# Mutations in a nanobody against a cyclic nucleotide-binding domain-containing protein

The nanobody covers a surface of β-strands and adjoining loops on a cyclic nucleotide-binding domain-containing protein from Alphaproteobacteria. All structures and binding outcomes described here are computed rather than measured.

Target sequence: MSISVLARQLMSQEIFRGLSPLQLTEIVRQSERIVYGPGETIVEAGAAGDAAVLIVAGDAVRFLDDEPAAGLNAQAIGTGSLLSELAMLVEHEHGATVVAHTTVRALRITRAGLHAQMLDDPDLAGHFVDRITERLNRVADELRRIDHALLVTEGVPAPA

Starting nanobody: QVQLVESGGGSVQAGGSLRLSCAASGNTSSIKNMGWFRQGPGKEREGVASIRRSDGSTYYTDSVKGRFTISQDNAKNTIYLQMNSLKPEDTAMYFCAGLNYPVNPKYFFYLADYWGRGTQVTVSS

A model of the two together, with the target as the first chain:
């Protein structure tokens, strides 16, 4: 799969939205291409992560960290899924286990690679700060709406 | 094609034991993980125990851990479920199941693809 196709797949991810084609191409160039066979673990819950993993082709399954009682809760994961995105930015443990269901072609975007690219492109670090900040602001706005609804339910007028 | 045939079901009093067998036939070399599910009256099907054939590693759901043992005889393409200290809540149709690729047995229950017809186990108080 060509670098330009992979860069387009990265662009569809919220964390990469707004990066230039040149920046995306360089991320792809520094990334590791890997193939997982069916049943192979792609990321393991609780393990220290050093990369995010983009599913380029194939199907995988994400398992919740709960112990099974009547089977595991599981979520289908397909092409275009970006796994463990925080692990490419900072030290981070994976929150869930993902196992290949079919042959999976993937792109490993390593933290070491991104940090090296940031040394050559200081605006890249700022980009990721902005995207994480936007995500946190959306969470805060949702919590404000819940708080707002609770005040209305208790007879307190909603703020303007 | 792979066929899975369970046997060994029956009626037993609480505290008793039973041993289930599941024989695989057909393209058995393609089966990499096997295991047991059960479905009690009015309940959803649930996992019981699973085994990875290559290395014999196993996984048990909490409700049977310590009481049930899964094992294999790869020369006969057969797995077994030894059920000890049986309780009335173990009453169910027990199904053998299989998977065409190796996986950690913990994840078998969501991924299993081949199924037997089941064998009834009834545990009376």
């Amino acid at each position: 799969m060509s670098i330009s196709v992979l860069a387009r797949q990265l662009m569809s991810q919220e964390i990469f939205r707004g990066l230039s084609p040149l920046q995306l191409t360089e991320i792809v160039r520094q990334s590791e291409r890997i193939v997982y066979g069916p049943g192979e673990t792609i990321v393991e819950a609780g393990a220290a992560g050093d990369a995010a993993v983009l599913i380029v082709a194939g199907d995988a399954v994400r398992f919740l960290d709960d112990e099974p009682a009547a089977g595991l809760n599981a979520q289908a994961i397909g092409t275009g899924s970006l796994l463990s995105e925080l692990a490419m930015l900072v030290e981070h443990e994976h929150g869930a286990t993902v196992v290949a269901h079919t042959t999976v072609r993937a792109l490993r975007i390593t933290r070491a690679g991104l940090h090296a690219q940031m040394l050559d492109d200081p605006d890249l670090a700022g980009h990721f700060v902005d995207r994480i900040t936007e995500r946190l602001n959306r969470v805060a706005d949702e919590l404000r709406r819940i708080d707002h609804a609770l005040l209305v339910t208790e007879g307190v007028p909603a703020p303007a | 094609q792979v066929q899975l045939v369970e046997s060994g079901g029956g009626s037993v009093q609480a505290g008793g034991s039973l041993r289930l067998s599941c024989a695989a036939s057909g393209n058995t070399s393609s089966i990499k993980n096997m295991g047991w599910f059960r479905q009690g009256p009015g309940k959803e099907r649930e996992g019981v125990a699973s085994i990875r054939r290559s290395d014999g590693s196993t996984y048990y759901t909490d409700s049977v851990k310590g009481r049930f043992t899964i094992s294999q005889d790869n020369a006969k393409n057969t797995i077994y479920l030894q059920m000890n200290s049986l309780k009335p809540e173990d009453t169910a149709m027990y199904f053998c199941a299989g998977l065409n690729y190796p996986v950690n047995p913990k994840y078998f229950f969501y991924l299993a693809d081949y199924w037997g017809r089941g064998t009834q186990v009834t545990v009376s108080s």

Numbering is sequential along each chain and follows no antibody scheme. The target's strands present Val61, Phe63, Thr97 and Val99, while its loops contribute Pro38, Gly39, His101 and the stretch from Leu64 to Ala74. Each candidate is compared with its parent, the best design so far.

1. The Tyr107→Ser mutation seems to hurt predicted binding severely. In the parent, this CDR3 tyrosine lies against target Phe63, Thr97 and Val99, whereas the candidate cannot be placed reliably. Serine keeps a hydroxyl but is probably too short to cover this largely nonpolar patch.

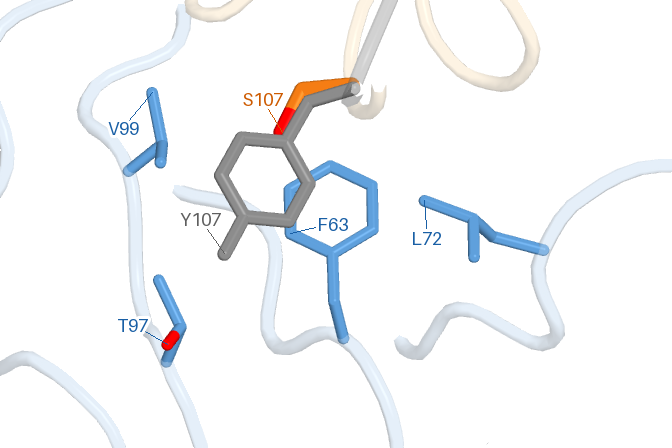
Tyr107→Ser laid onto the parent's pose, with the old side chain gray, the new one orange, and target Phe63, Leu72, Thr97 and Val99 blue. Here and below, any dashes link polar atoms that lie close in one sampled model; the text counts only contacts that most of the models share.

2. Modelling of Tyr110→Ile suggests much weaker binding. Tyr110, also in CDR3, rests on target Phe63 and Ala74, and no dependable binding arrangement emerges without it. A branched aliphatic group may be a poor substitute for a broad, flat ring.

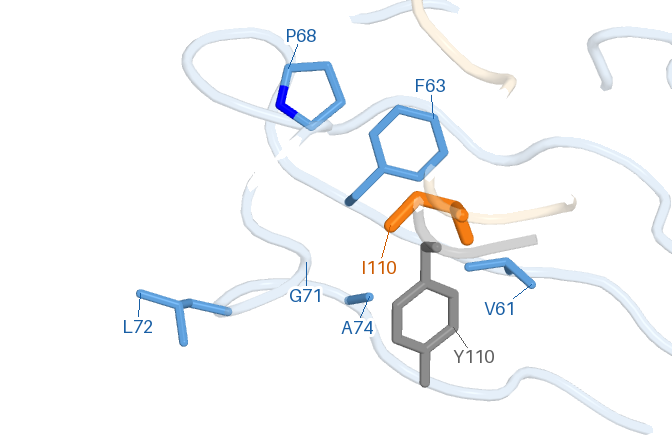
Tyr110→Ile with target residues including Phe63, Leu72 and Ala74.

3. The Tyr107→Leu mutant is classed as strongly affinity-reducing in the prediction. Its placement is uncertain, leaving no clear counterpart to the tyrosine's contacts with target Phe63, Thr97 and Val99. Together with the serine result, this suggests that neither a hydroxyl nor hydrophobicity alone is enough.

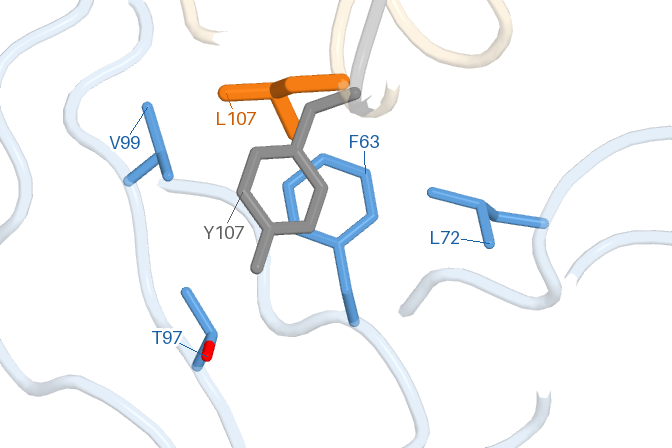
Tyr107→Leu laid onto the parent's pose, beside target Phe63, Leu72, Thr97 and Val99.

4. The Leu111→Gly mutation appears to weaken computed binding sharply. The parent's CDR3 leucine touches target Phe63, but the candidate has no well-defined position on the target. Glycine removes the nonpolar side chain and may also loosen the loop.

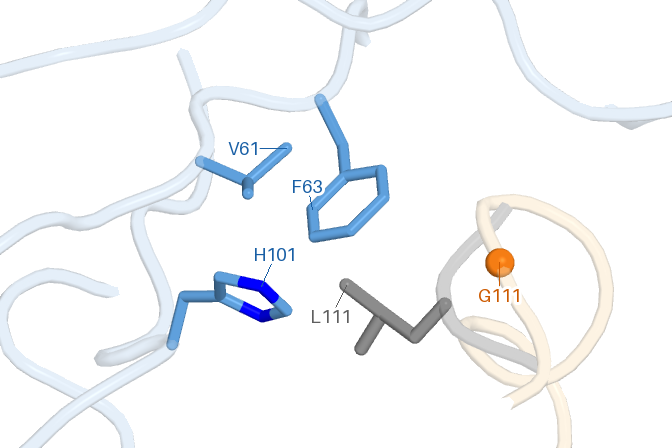
Leu111→Gly superimposed on the parent's pose, with target Val61, Phe63 and His101.

5. For Val103→Met, the prediction points to weaker binding. This CDR3 valine only grazes target Gly39 and Val99, yet the complex becomes uncertain with methionine. Room for a longer side chain may be limited.

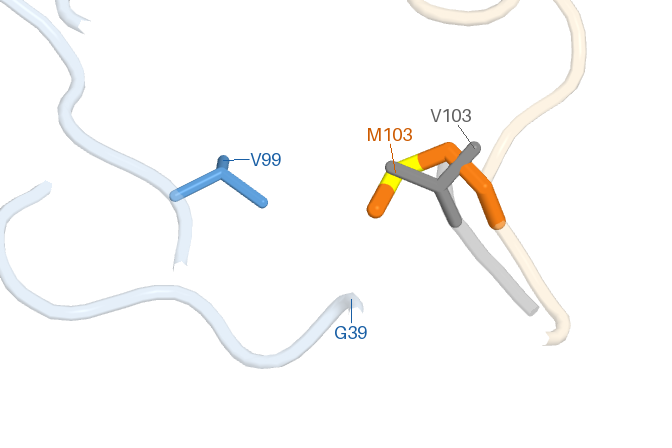
Val103→Met beside target Gly39 and Val99.

6. The Tyr110→Leu mutant ranks far below the parent in predicted affinity. The ring that meets target Phe63 and Ala74 is gone, and the nanobody no longer docks convincingly. Since leucine fares like isoleucine, the missing ring probably matters more than the branching pattern.

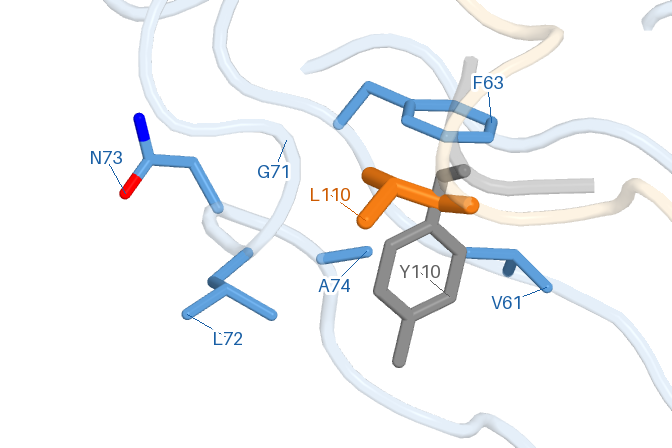
Tyr110→Leu with target residues including Val61, Phe63 and Ala74.

7. The Tyr59→Thr mutation seems to do little to predicted binding. In CDR2, Tyr59 hydrogen-bonds to target Glu67 and leans on Pro68. Threonine makes no persistent contact, while nanobody Tyr110 gains one with target Leu72. The original contacts are apparently dispensable or compensated, and the parent is retained.

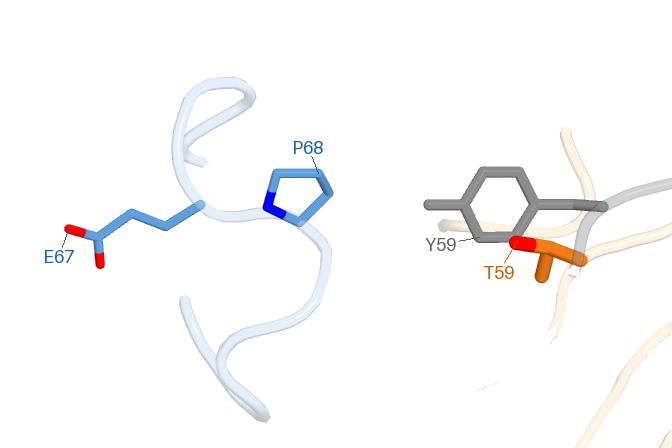
Tyr59→Thr beside target Glu67 and Pro68.

8. Modelling of Tyr59→Met suggests essentially unchanged binding, and the mutation is not kept. Methionine merely brushes target Glu67, giving up the hydrogen bond and the contact with target Pro68. Both substitutions thus suggest that this position contributes little.

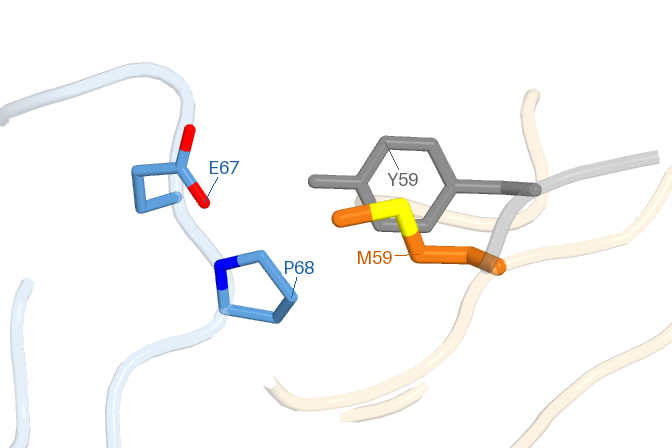
Tyr59→Met beside target Glu67 and Pro68.

9. The Tyr101→Val mutant is predicted to be strongly affinity-reducing. Tyr101 of CDR3 sits against target Pro38, Gly39 and His101 and hydrogen-bonds to that histidine. Valine yields no trustworthy complex, perhaps because it cannot span these loop residues.

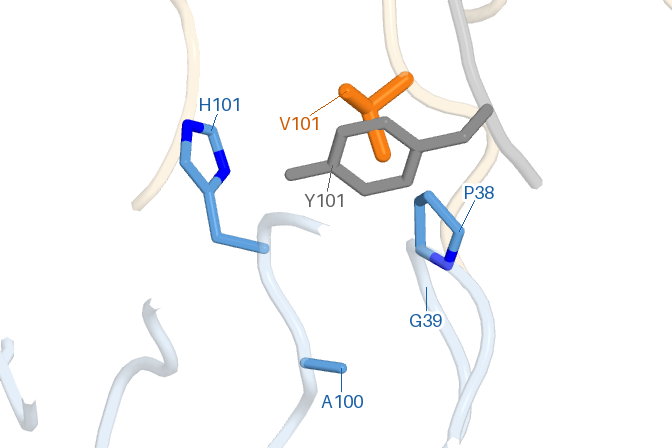
Tyr101→Val with target Pro38, Gly39, Ala100 and His101.

10. The Lys106→Phe mutation seems to hurt modelled binding. This CDR3 lysine has no lasting target contact in the parent, and the candidate's orientation is unresolved. The contacts do not explain the decline.

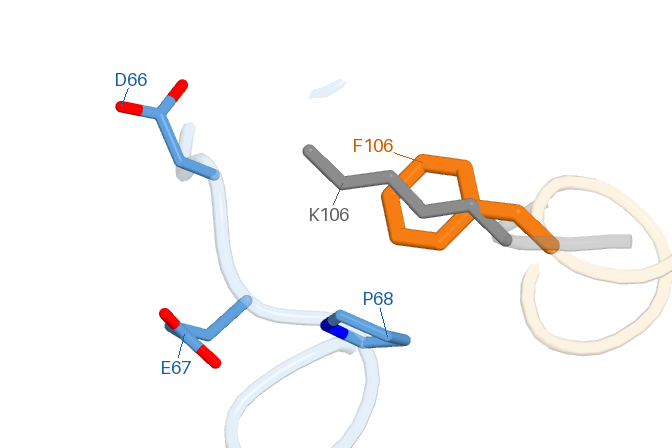
Lys106→Phe near target Asp66, Glu67 and Pro68.

11. For Leu111→Gln, the prediction indicates a large loss of binding. Leucine's contact with target Phe63 gives way to a poorly defined complex. Glutamine has comparable bulk but is polar, so this result and the glycine one suggest a need for a hydrophobic side chain.

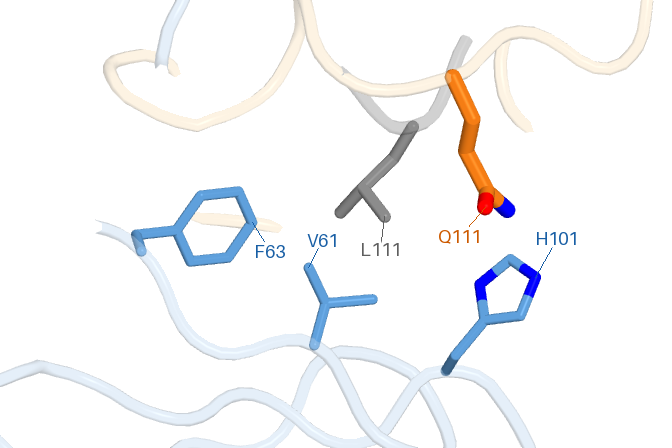
Leu111→Gln laid onto the parent's pose, with target Val61, Phe63 and His101.

12. The Tyr101→Phe mutant is classed as affinity-enhancing in the prediction and becomes the parent. Phenylalanine preserves the packing against target Pro38, Gly39 and His101 without the hydrogen bond to the histidine. Given the valine result, the ring appears to be the useful part. The hydroxyl may not repay the cost of shedding its bound water.

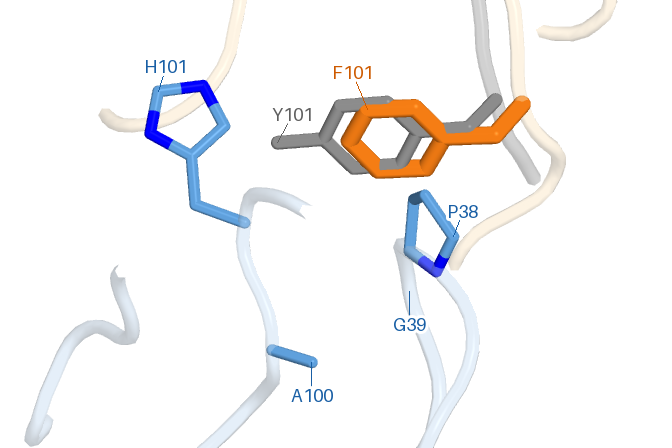
Tyr101→Phe with target Pro38, Gly39, Ala100 and His101.

13. The Val103→Thr mutation seems to help predicted binding and is carried forward alongside Phe101. In this parent, valine rests on target Gly39. Threonine keeps that contact and adds a hydrogen bond to the glycine's backbone, while nanobody Lys106 gains a salt bridge with target Asp65. The benefit plausibly comes from supplying a polar partner in nearly the same shape.

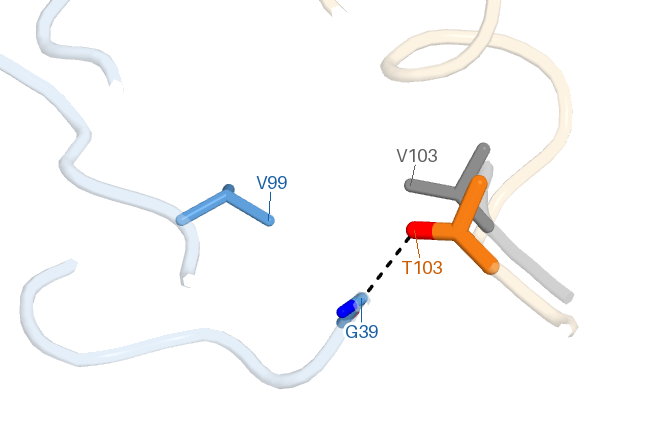
Val103→Thr beside target Gly39 and Val99.

14. Modelling of Thr103→Ile suggests far weaker binding. Isoleucine only skims target Gly39 and Val99. The backbone hydrogen bond disappears, as does the salt bridge between nanobody Lys106 and target Asp65. As with methionine, a larger nonpolar group seems ill suited here.

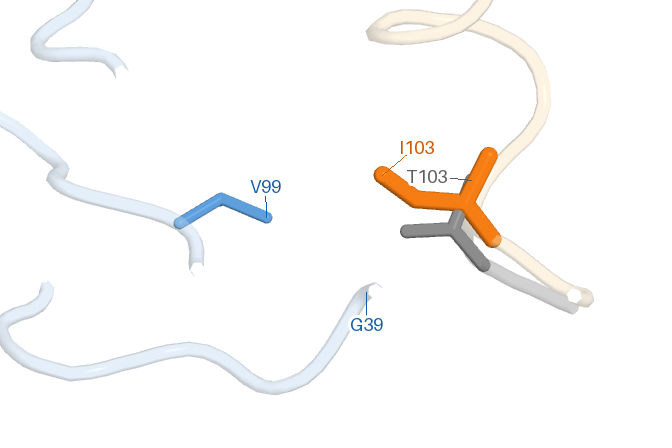
Thr103→Ile beside target Gly39 and Val99.

15. The Tyr107→Ser mutant, now made from the parent carrying Phe101 and Thr103, is again predicted to be strongly affinity-reducing. Packing against target Phe63, Thr97 and Val99 dwindles to glancing contact with Phe63 and Val99, and the nanobody shifts. Its Lys106 loses the salt bridge to target Asp65, and its Leu111 backbone and Asp113 lose hydrogen bonds to target His101. The tyrosine therefore seems to position the wider interface.

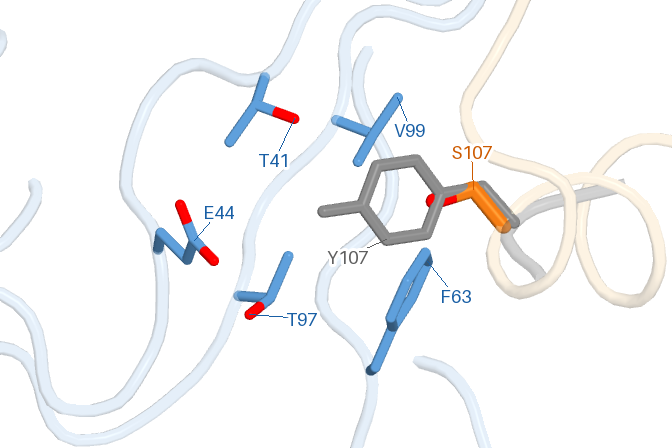
Tyr107→Ser with target residues including Thr41, Phe63, Thr97 and Val99.

16. The Lys106→Phe mutation, repeated in the current parent, seems to help computed binding and is kept. Lysine's salt bridge with target Asp65 and contact with Pro68 are exchanged for packing against target Phe63 and Asp65. Nanobody Tyr107 also gains a hydrogen bond to target Thr41. The contrast with candidate 10 suggests that Tyr101→Phe + Val103→Thr seat the loop where the new ring can engage, although their separate roles in this reversal are untested.

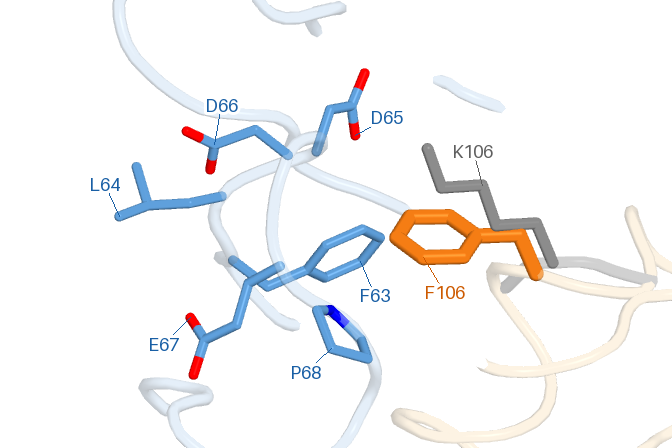
Lys106→Phe with target residues including Phe63, Asp65 and Pro68.

17. For Phe101→Asn, the prediction shows a steep fall in binding. With the ring against target Pro38, Gly39 and His101 removed, no reliable complex is found. A small polar amide, like valine, probably cannot provide the same flat contact surface.

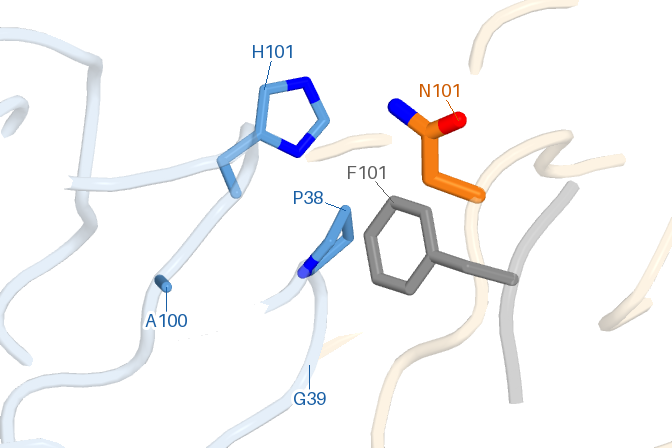
Phe101→Asn with target Pro38, Gly39, Ala100 and His101.

The best design overall is candidate 16, which carries Tyr101→Phe + Val103→Thr + Lys106→Phe. Its predicted binding is far better than that of the starting nanobody, and its interface is modelled with confidence.

Final nanobody: QVQLVESGGGSVQAGGSLRLSCAASGNTSSIKNMGWFRQGPGKEREGVASIRRSDGSTYYTDSVKGRFTISQDNAKNTIYLQMNSLKPEDTAMYFCAGLNFPTNPFYFFYLADYWGRGTQVTVSS

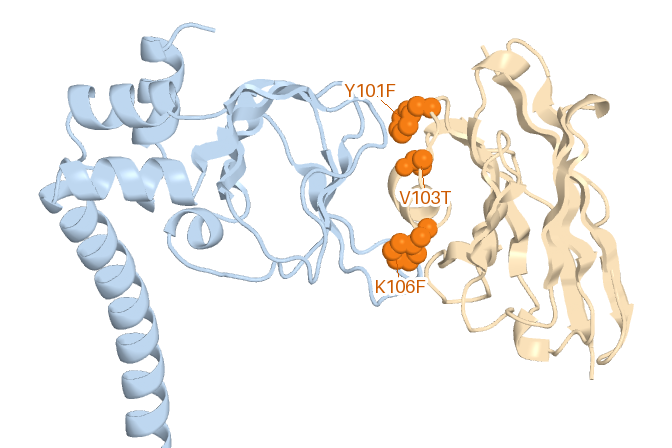
The final complex, with the target pale blue, the nanobody pale orange, and its Phe101, Thr103 and Phe106 side chains as orange spheres.

The predictions favor an interface carried by CDR3, with aromatic rings gathered around target Phe63. Nanobody Tyr107 covers that residue along with target Thr97 and Val99, and nanobody Tyr110 spans it and target Ala74. Phenylalanine at nanobody position 106 joins them, but is favored only in the background containing Phe101 and Thr103. Position 111 favors leucine, which in the final design lies against target Val61 and His101. Its backbone and nanobody Asp113 both hydrogen-bond to that histidine.

Near target Pro38 and Gly39, the predictions favor a ring at nanobody position 101, preferably phenylalanine, and a compact threonine at 103 that can hydrogen-bond to the target backbone. Nanobody position 59 tolerates both replacements tried. The changes to avoid in the nanobody are small or aliphatic substitutes for the rings at 101 and 107, aliphatic substitutes at 110, larger nonpolar groups at 103, and glycine or glutamine at 111.